Nanobody substitutions against gamma-glutamylcyclotransferase

The target was gamma-glutamylcyclotransferase from Schizophora flies.

Target sequence: MQKSNYLISMANKFYYFGFGSNMLASRIHIQNPTAKRIGAGRLENYRLDFHTGSKNWLGAPATIVPTPGAHVYGAIWEIDMCNLKDLDDQESVPDGVYIPISVPVHSLTSDSSITCRAYHLTNQPQTEIHDSGAQNNIPFDRQPSKTYLKVLVKGARESGIPEDYVQWLRGIKHNGKEVPAMEEKLELDQVELSF

Starting nanobody, numbered sequentially rather than by an antibody scheme: QVQLVESGGGLVQAGGSLRLSCAASESLFGFYYVGWFRQAPGPEREFVATIVIEEDSTYYRNSVKGRFTISRDNAKNTVYLQMNNMKPEDTAVYYCAALTQQDTTSSVPEIYWGQGTQVTVSS

All structures and effects on binding described here were predicted by computer, not measured.

The first candidate, Y32I/L99P/V108T, came out far behind the starting design in the prediction. The binder's Y32 in CDR1 and L99 in CDR3 had both rested on target I101, while V108, further along CDR3, had lain against target N45 and P68. The candidate could not be placed reliably on the target. A proline at 99 may have strained the loop, but the three changes could not be separated.

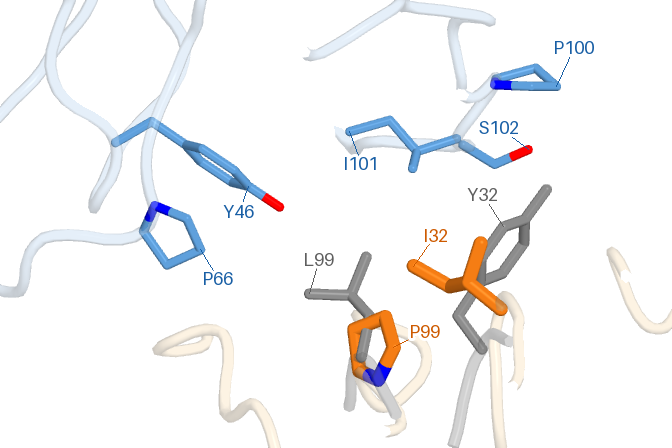
Y32I and L99P near target Y46, P66, I101 and S102, with old side chains gray, new ones orange and target residues blue. These views use one predicted model apiece and draw its polar contacts as dashes; a bond that most other predictions lack is treated as absent in the text.

With Y32H/Q102N/P109L, predicted affinity fell steeply. In the binder's CDR3, Q102 had hydrogen-bonded to target Y46, and P109 had nestled against target N45, Y46 and P66. Asparagine has less reach than glutamine, and leucine lacks the ring that stiffens proline's backbone. Either might have mattered, as might the histidine in CDR1, but no dependable complex emerged to show which.

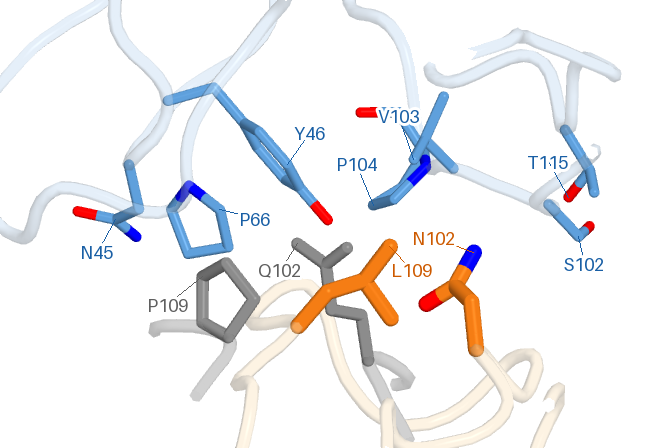
P109L and Q102N beside target N45, Y46, P66 and P104.

Y59R, a single substitution in CDR2, was strongly disfavored by the calculation. The tyrosine had covered target V93 and P100 and hydrogen-bonded to target R117. Arginine kept only the P100 contact. Elsewhere, binder V108 left target N45 and binder Y32 gained a hydrogen bond to target S102. A positive charge was probably a poor match for a nonpolar patch bordered by another arginine.

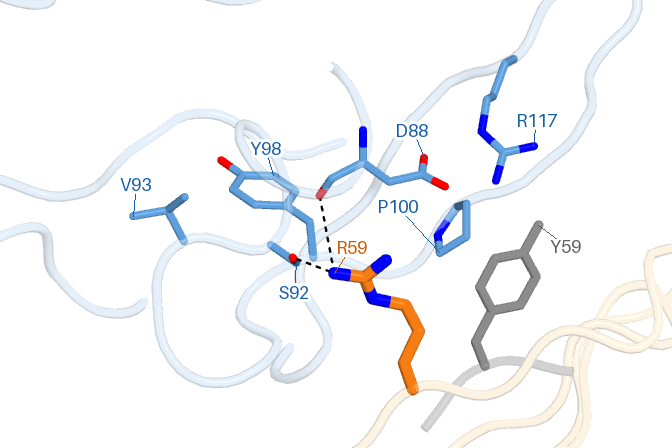
Y59R among target V93, P100 and R117.

Y33F/Y59I was a much poorer predicted binder. The binder's Y33, in CDR1, had lain across target I99, I101 and H120 and hydrogen-bonded to the histidine. Phenylalanine could not make that bond, nor could isoleucine at 59 make the one to target R117. With the binding mode left uncertain, neither loss could be singled out.

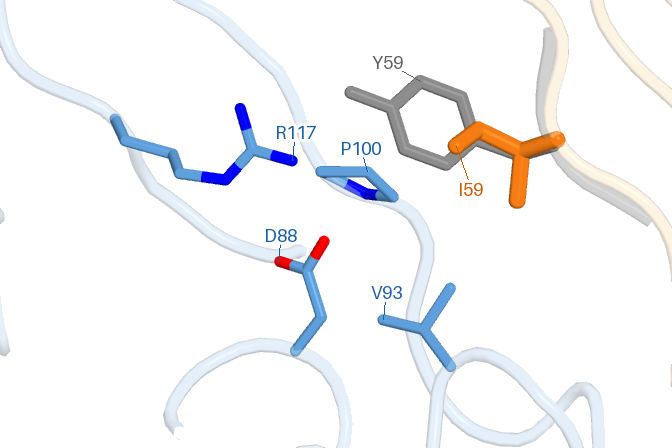
Y59I overlaid on the starting design's pose, near target V93, P100 and R117.

Predicted affinity also decreased sharply with T105M/P109R in CDR3. The binder's T105 had touched target P104, and the second substitution put a long, charged side chain where proline had fitted against target Y46 and P66. That seemed the more disruptive change, although there was no trustworthy structure to confirm it.

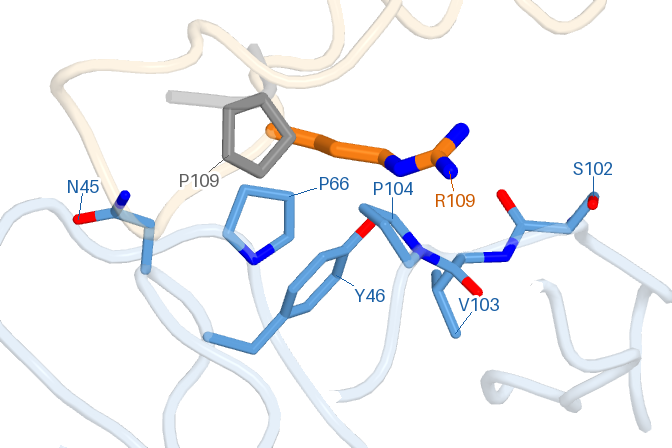
P109R overlaid on the starting design's pose, near target N45, Y46 and P66.

Y59L/D103L came out ahead in the prediction and became the running best. The binder's L59 kept the contacts with target V93 and P100 while giving up the hydrogen bond to R117, suggesting that nonpolar packing was what this site needed. Binder position 103, in CDR3, had no persistent contact with the target as either aspartate or leucine. Removing its charge could still have helped indirectly, so the credit belonged to the pair.

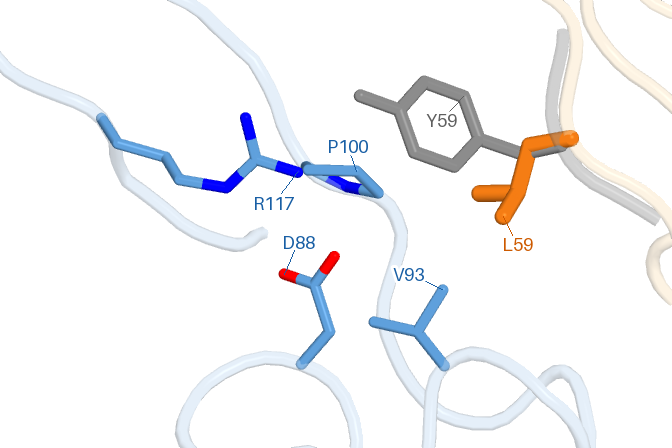
Y59L next to target V93, P100 and R117.

Predicted affinity rose again with L99F/S106N/S107A, all in CDR3, and the three were carried forward. Where the binder's leucine had reached only target I101, the larger phenylalanine also met Y46 and P66. Binder positions 106 and 107 held target N45 through their backbones, and those hydrogen bonds survived the change of side chains. The wider packing was a plausible source of the gain, though it was not tested alone.

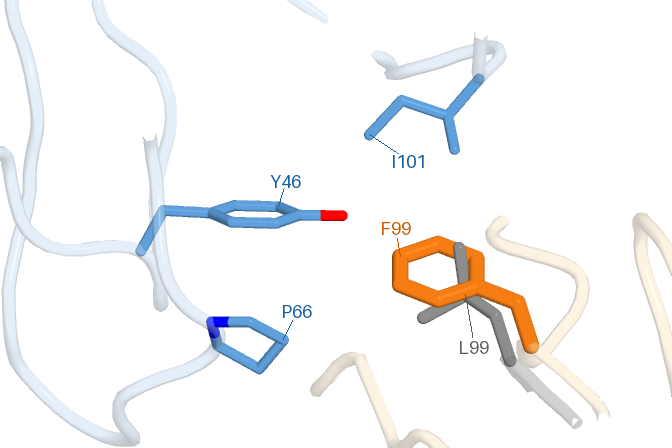
L99F with target Y46, P66 and I101.

The calculation heavily disfavored Y33Q/L59Q/F99V and settled on no clear binding mode. Glutamines replaced the binder's ring over target I99 and I101 and its leucine on target V93 and P100, while valine was probably too short to span target Y46, P66 and I101. Together, the substitutions presumably removed too much nonpolar surface.

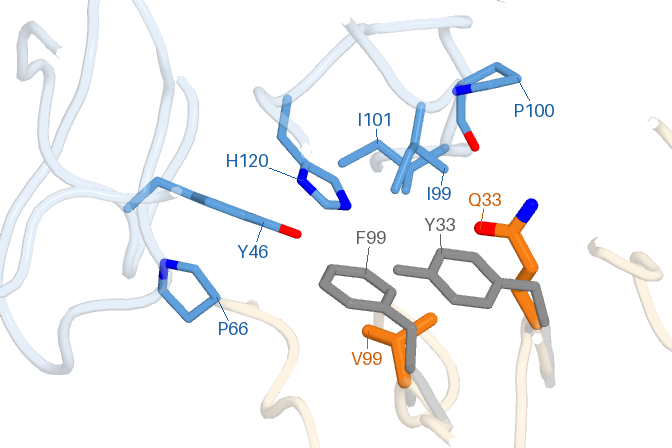
Y33Q and F99V overlaid on the running best's pose, near target Y46, P66, I99, I101 and H120.

Y32N on its own gave a better predicted binder, which took over as the running best. The tyrosine had leaned on target I101 and S102. Asparagine stayed against I101 and hydrogen-bonded to the backbone of S102, as a short amide can along a strand. In CDR2, binder V52 now reached target P100, and binder E55 came near the like-charged target D88. The smaller residue may have let the binder seat itself better.

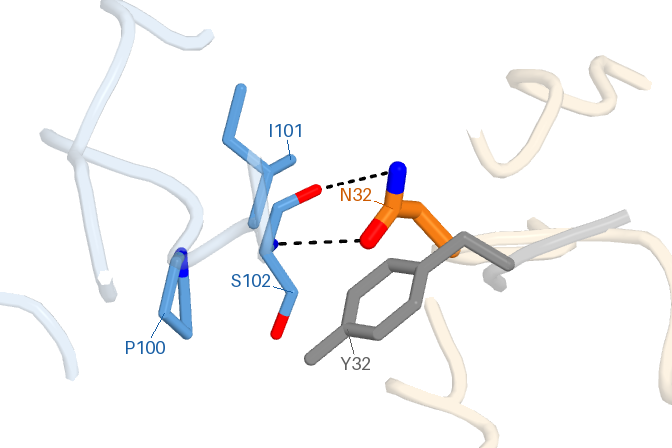
Y32N alongside target P100, I101 and S102.

Y33W/F99L/A107S increased predicted affinity further and was kept. The binder's tryptophan retained the packing on target I99 and H120 and the hydrogen bond to H120, but lost I101. The other two substitutions restored starting residues: L99 only grazed target Y46, P66, I101 and H120, and S107 preserved the backbone bond to target N45. Binder I111, in CDR3, gained a contact with target P66. These shifts did not clearly explain the improvement, but they showed that a ring at 99 was dispensable.

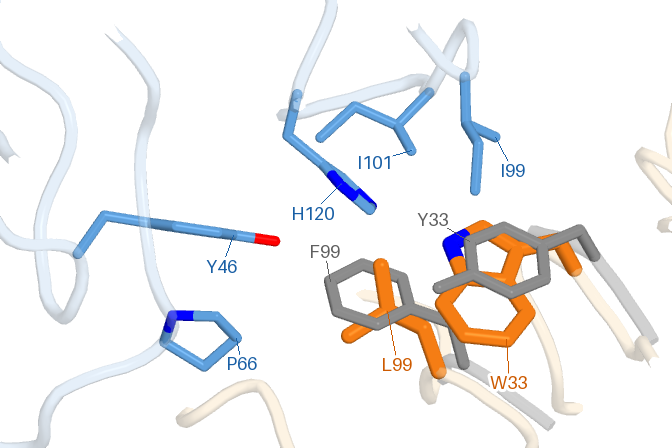
Y33W and F99L amid target Y46, P66, I99, I101 and H120.

W33F/V52F/T105Q fell far behind the running best in the prediction, with no credible placement on the target. Phenylalanine at binder position 33 again removed the hydrogen bond to target H120. The other substitutions added bulk where binder V52 had met target P100 and binder T105 had met target P104, so crowding was another possible cause.

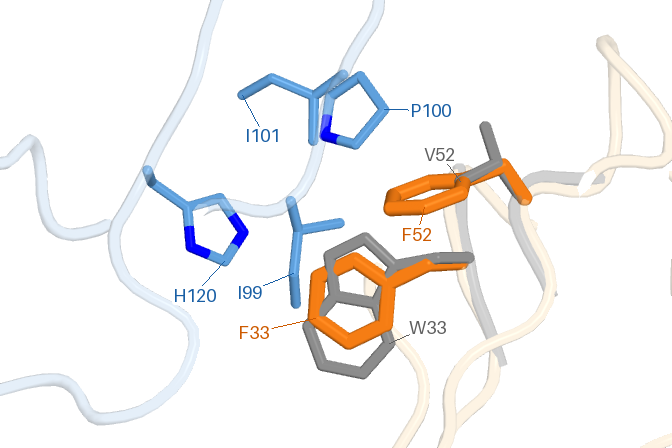
W33F and V52F overlaid on the running best's pose, near target I99, P100, I101 and H120.

For T50P/I111F, predicted affinity decreased greatly. In the binder's CDR2, proline pressed on target I99, which threonine had only brushed, and in CDR3, F111 reached beyond target P66 to H120 and Q124. Binder L99 also closed on target I101. However, the framework lost F47's backbone hydrogen bond to target N123 and N62's contact with target D95. The new packing may have come at the price of displacing the framework, and proline may also have distorted its own strand.

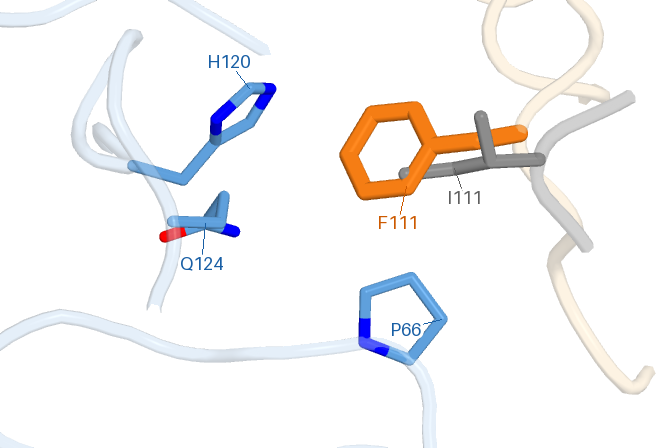
I111F beside target P66, H120 and Q124.

N32S/N106D left predicted affinity essentially unchanged, and the running best stayed. The binder's S32 lost the hydrogen bond to target S102 and only skimmed I101, while position 106 was by now marginal to target N45 with either side chain. Binder Q102 gained a hydrogen bond to the backbone of target E44. Unless that compensated, the earlier benefit at 32 may have owed more to a small side chain than to a particular bond.

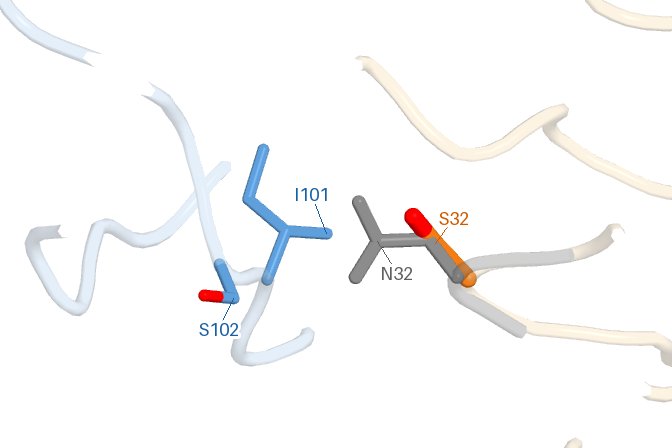
N32S near target I101 and S102.

The single reversion W33Y came out about level in the prediction and was not adopted. Tyrosine kept the packing on target I99 and H120 and the hydrogen bond to H120, and it regained I101. Either aromatic residue with a polar group therefore seemed adequate. This also suggested that the gain from Y33W/F99L/A107S had come mainly from its CDR3 changes.

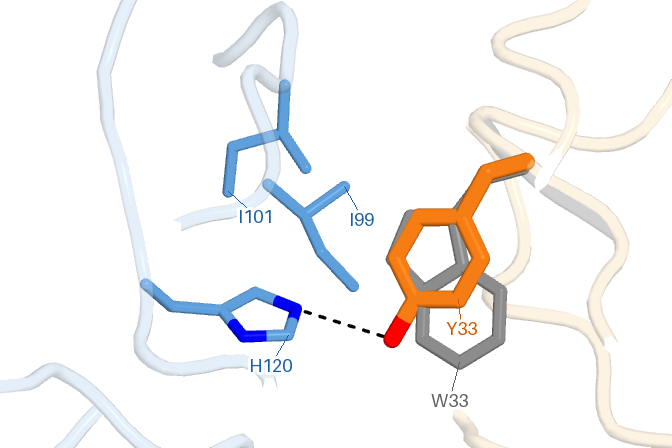
W33Y against target I99, I101 and H120.

L99G/S107G/V108E made a far poorer predicted binder whose position on the target was unresolved. The binder's L99 had made only light contacts, S107 had bonded to target N45 through its backbone, and V108 had rested on target P68. Two glycines could have loosened CDR3, and glutamate was an unlikely partner for a proline ring, but both explanations remained conjecture.

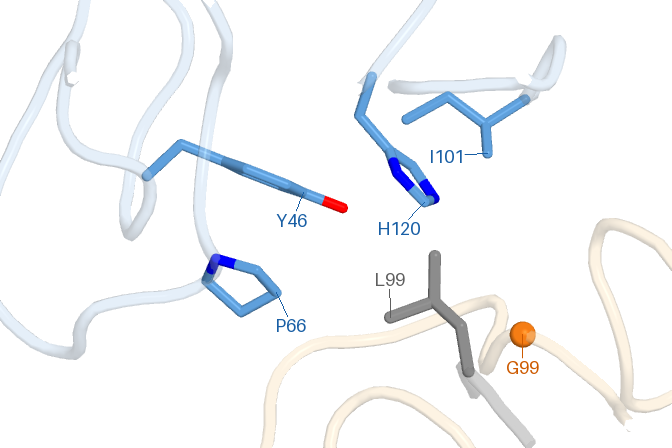
L99G overlaid on the running best's pose, near target Y46, P66, I101 and H120.

With E55Y/L99Y/Q102L, predicted affinity dropped by a wide margin. The binder's Y55 removed the like-charge pairing with target D88, but traded a salt bridge to target R117 for simple packing. Binder Y99 lay against target Y46, P66 and I101 and hydrogen-bonded to Y46, yet binder P109 lost target N45, binder I111 lost target P66, and binder L102 had little of the glutamine's contact with target P104. The lost salt bridge and the disturbed CDR3 could each have outweighed the new interactions.

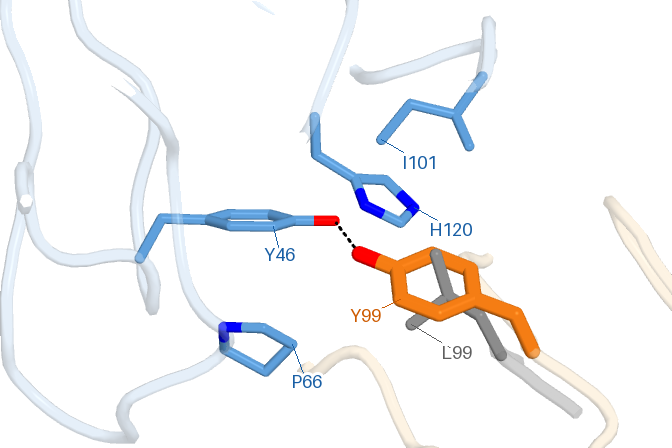
L99Y with target Y46, P66, I101 and H120.

The best design overall was the one reached with Y33W/F99L/A107S, which differed from the start by Y32N/Y33W/Y59L/D103L/S106N. It was a far better predicted binder than the starting nanobody, and its interface was modelled with confidence.

Final sequence: QVQLVESGGGLVQAGGSLRLSCAASESLFGFNWVGWFRQAPGPEREFVATIVIEEDSTLYRNSVKGRFTISRDNAKNTVYLQMNNMKPEDTAVYYCAALTQQLTTNSVPEIYWGQGTQVTVSS

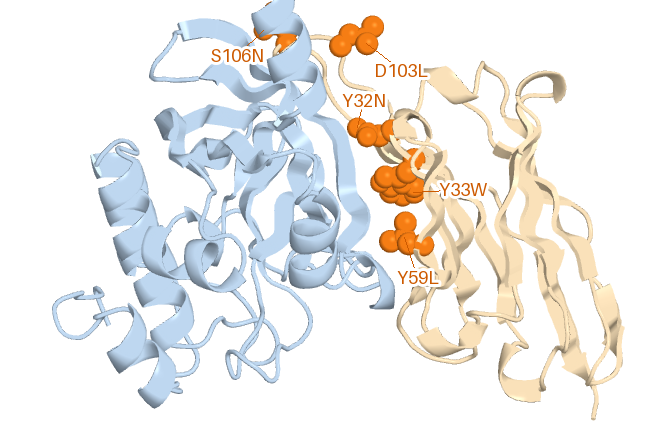
The final complex, with the target pale blue, the binder pale orange and side chains that differ from the start shown as orange spheres.

The predictions favored a binder that covered the target's largely nonpolar stretch from I99 to P104 and made hydrogen bonds around it. On the binder, that meant a small polar residue at 32 beside target I101 and S102, tryptophan or tyrosine at 33 to pack on and bond to target H120, and leucine at 59 over target V93 and I99. In CDR3, the best designs had leucine or phenylalanine at 99, a backbone bond from 107 to target N45, and V108, P109 and I111 against the surface formed by target Y46, P66 and P68. The final model also held binder Q102 and T105 on target P104, binder E55 in a salt bridge with target R117, and framework F47 against target G96, T122 and N123.

The clearest thing to avoid was arginine at binder position 59. The calculation also disfavored replacing P109, putting phenylalanine or glutamine at 33, introducing proline or glycine at 99, and adding bulk where existing contacts were lost in exchange, although all of these were seen only in combination with other substitutions.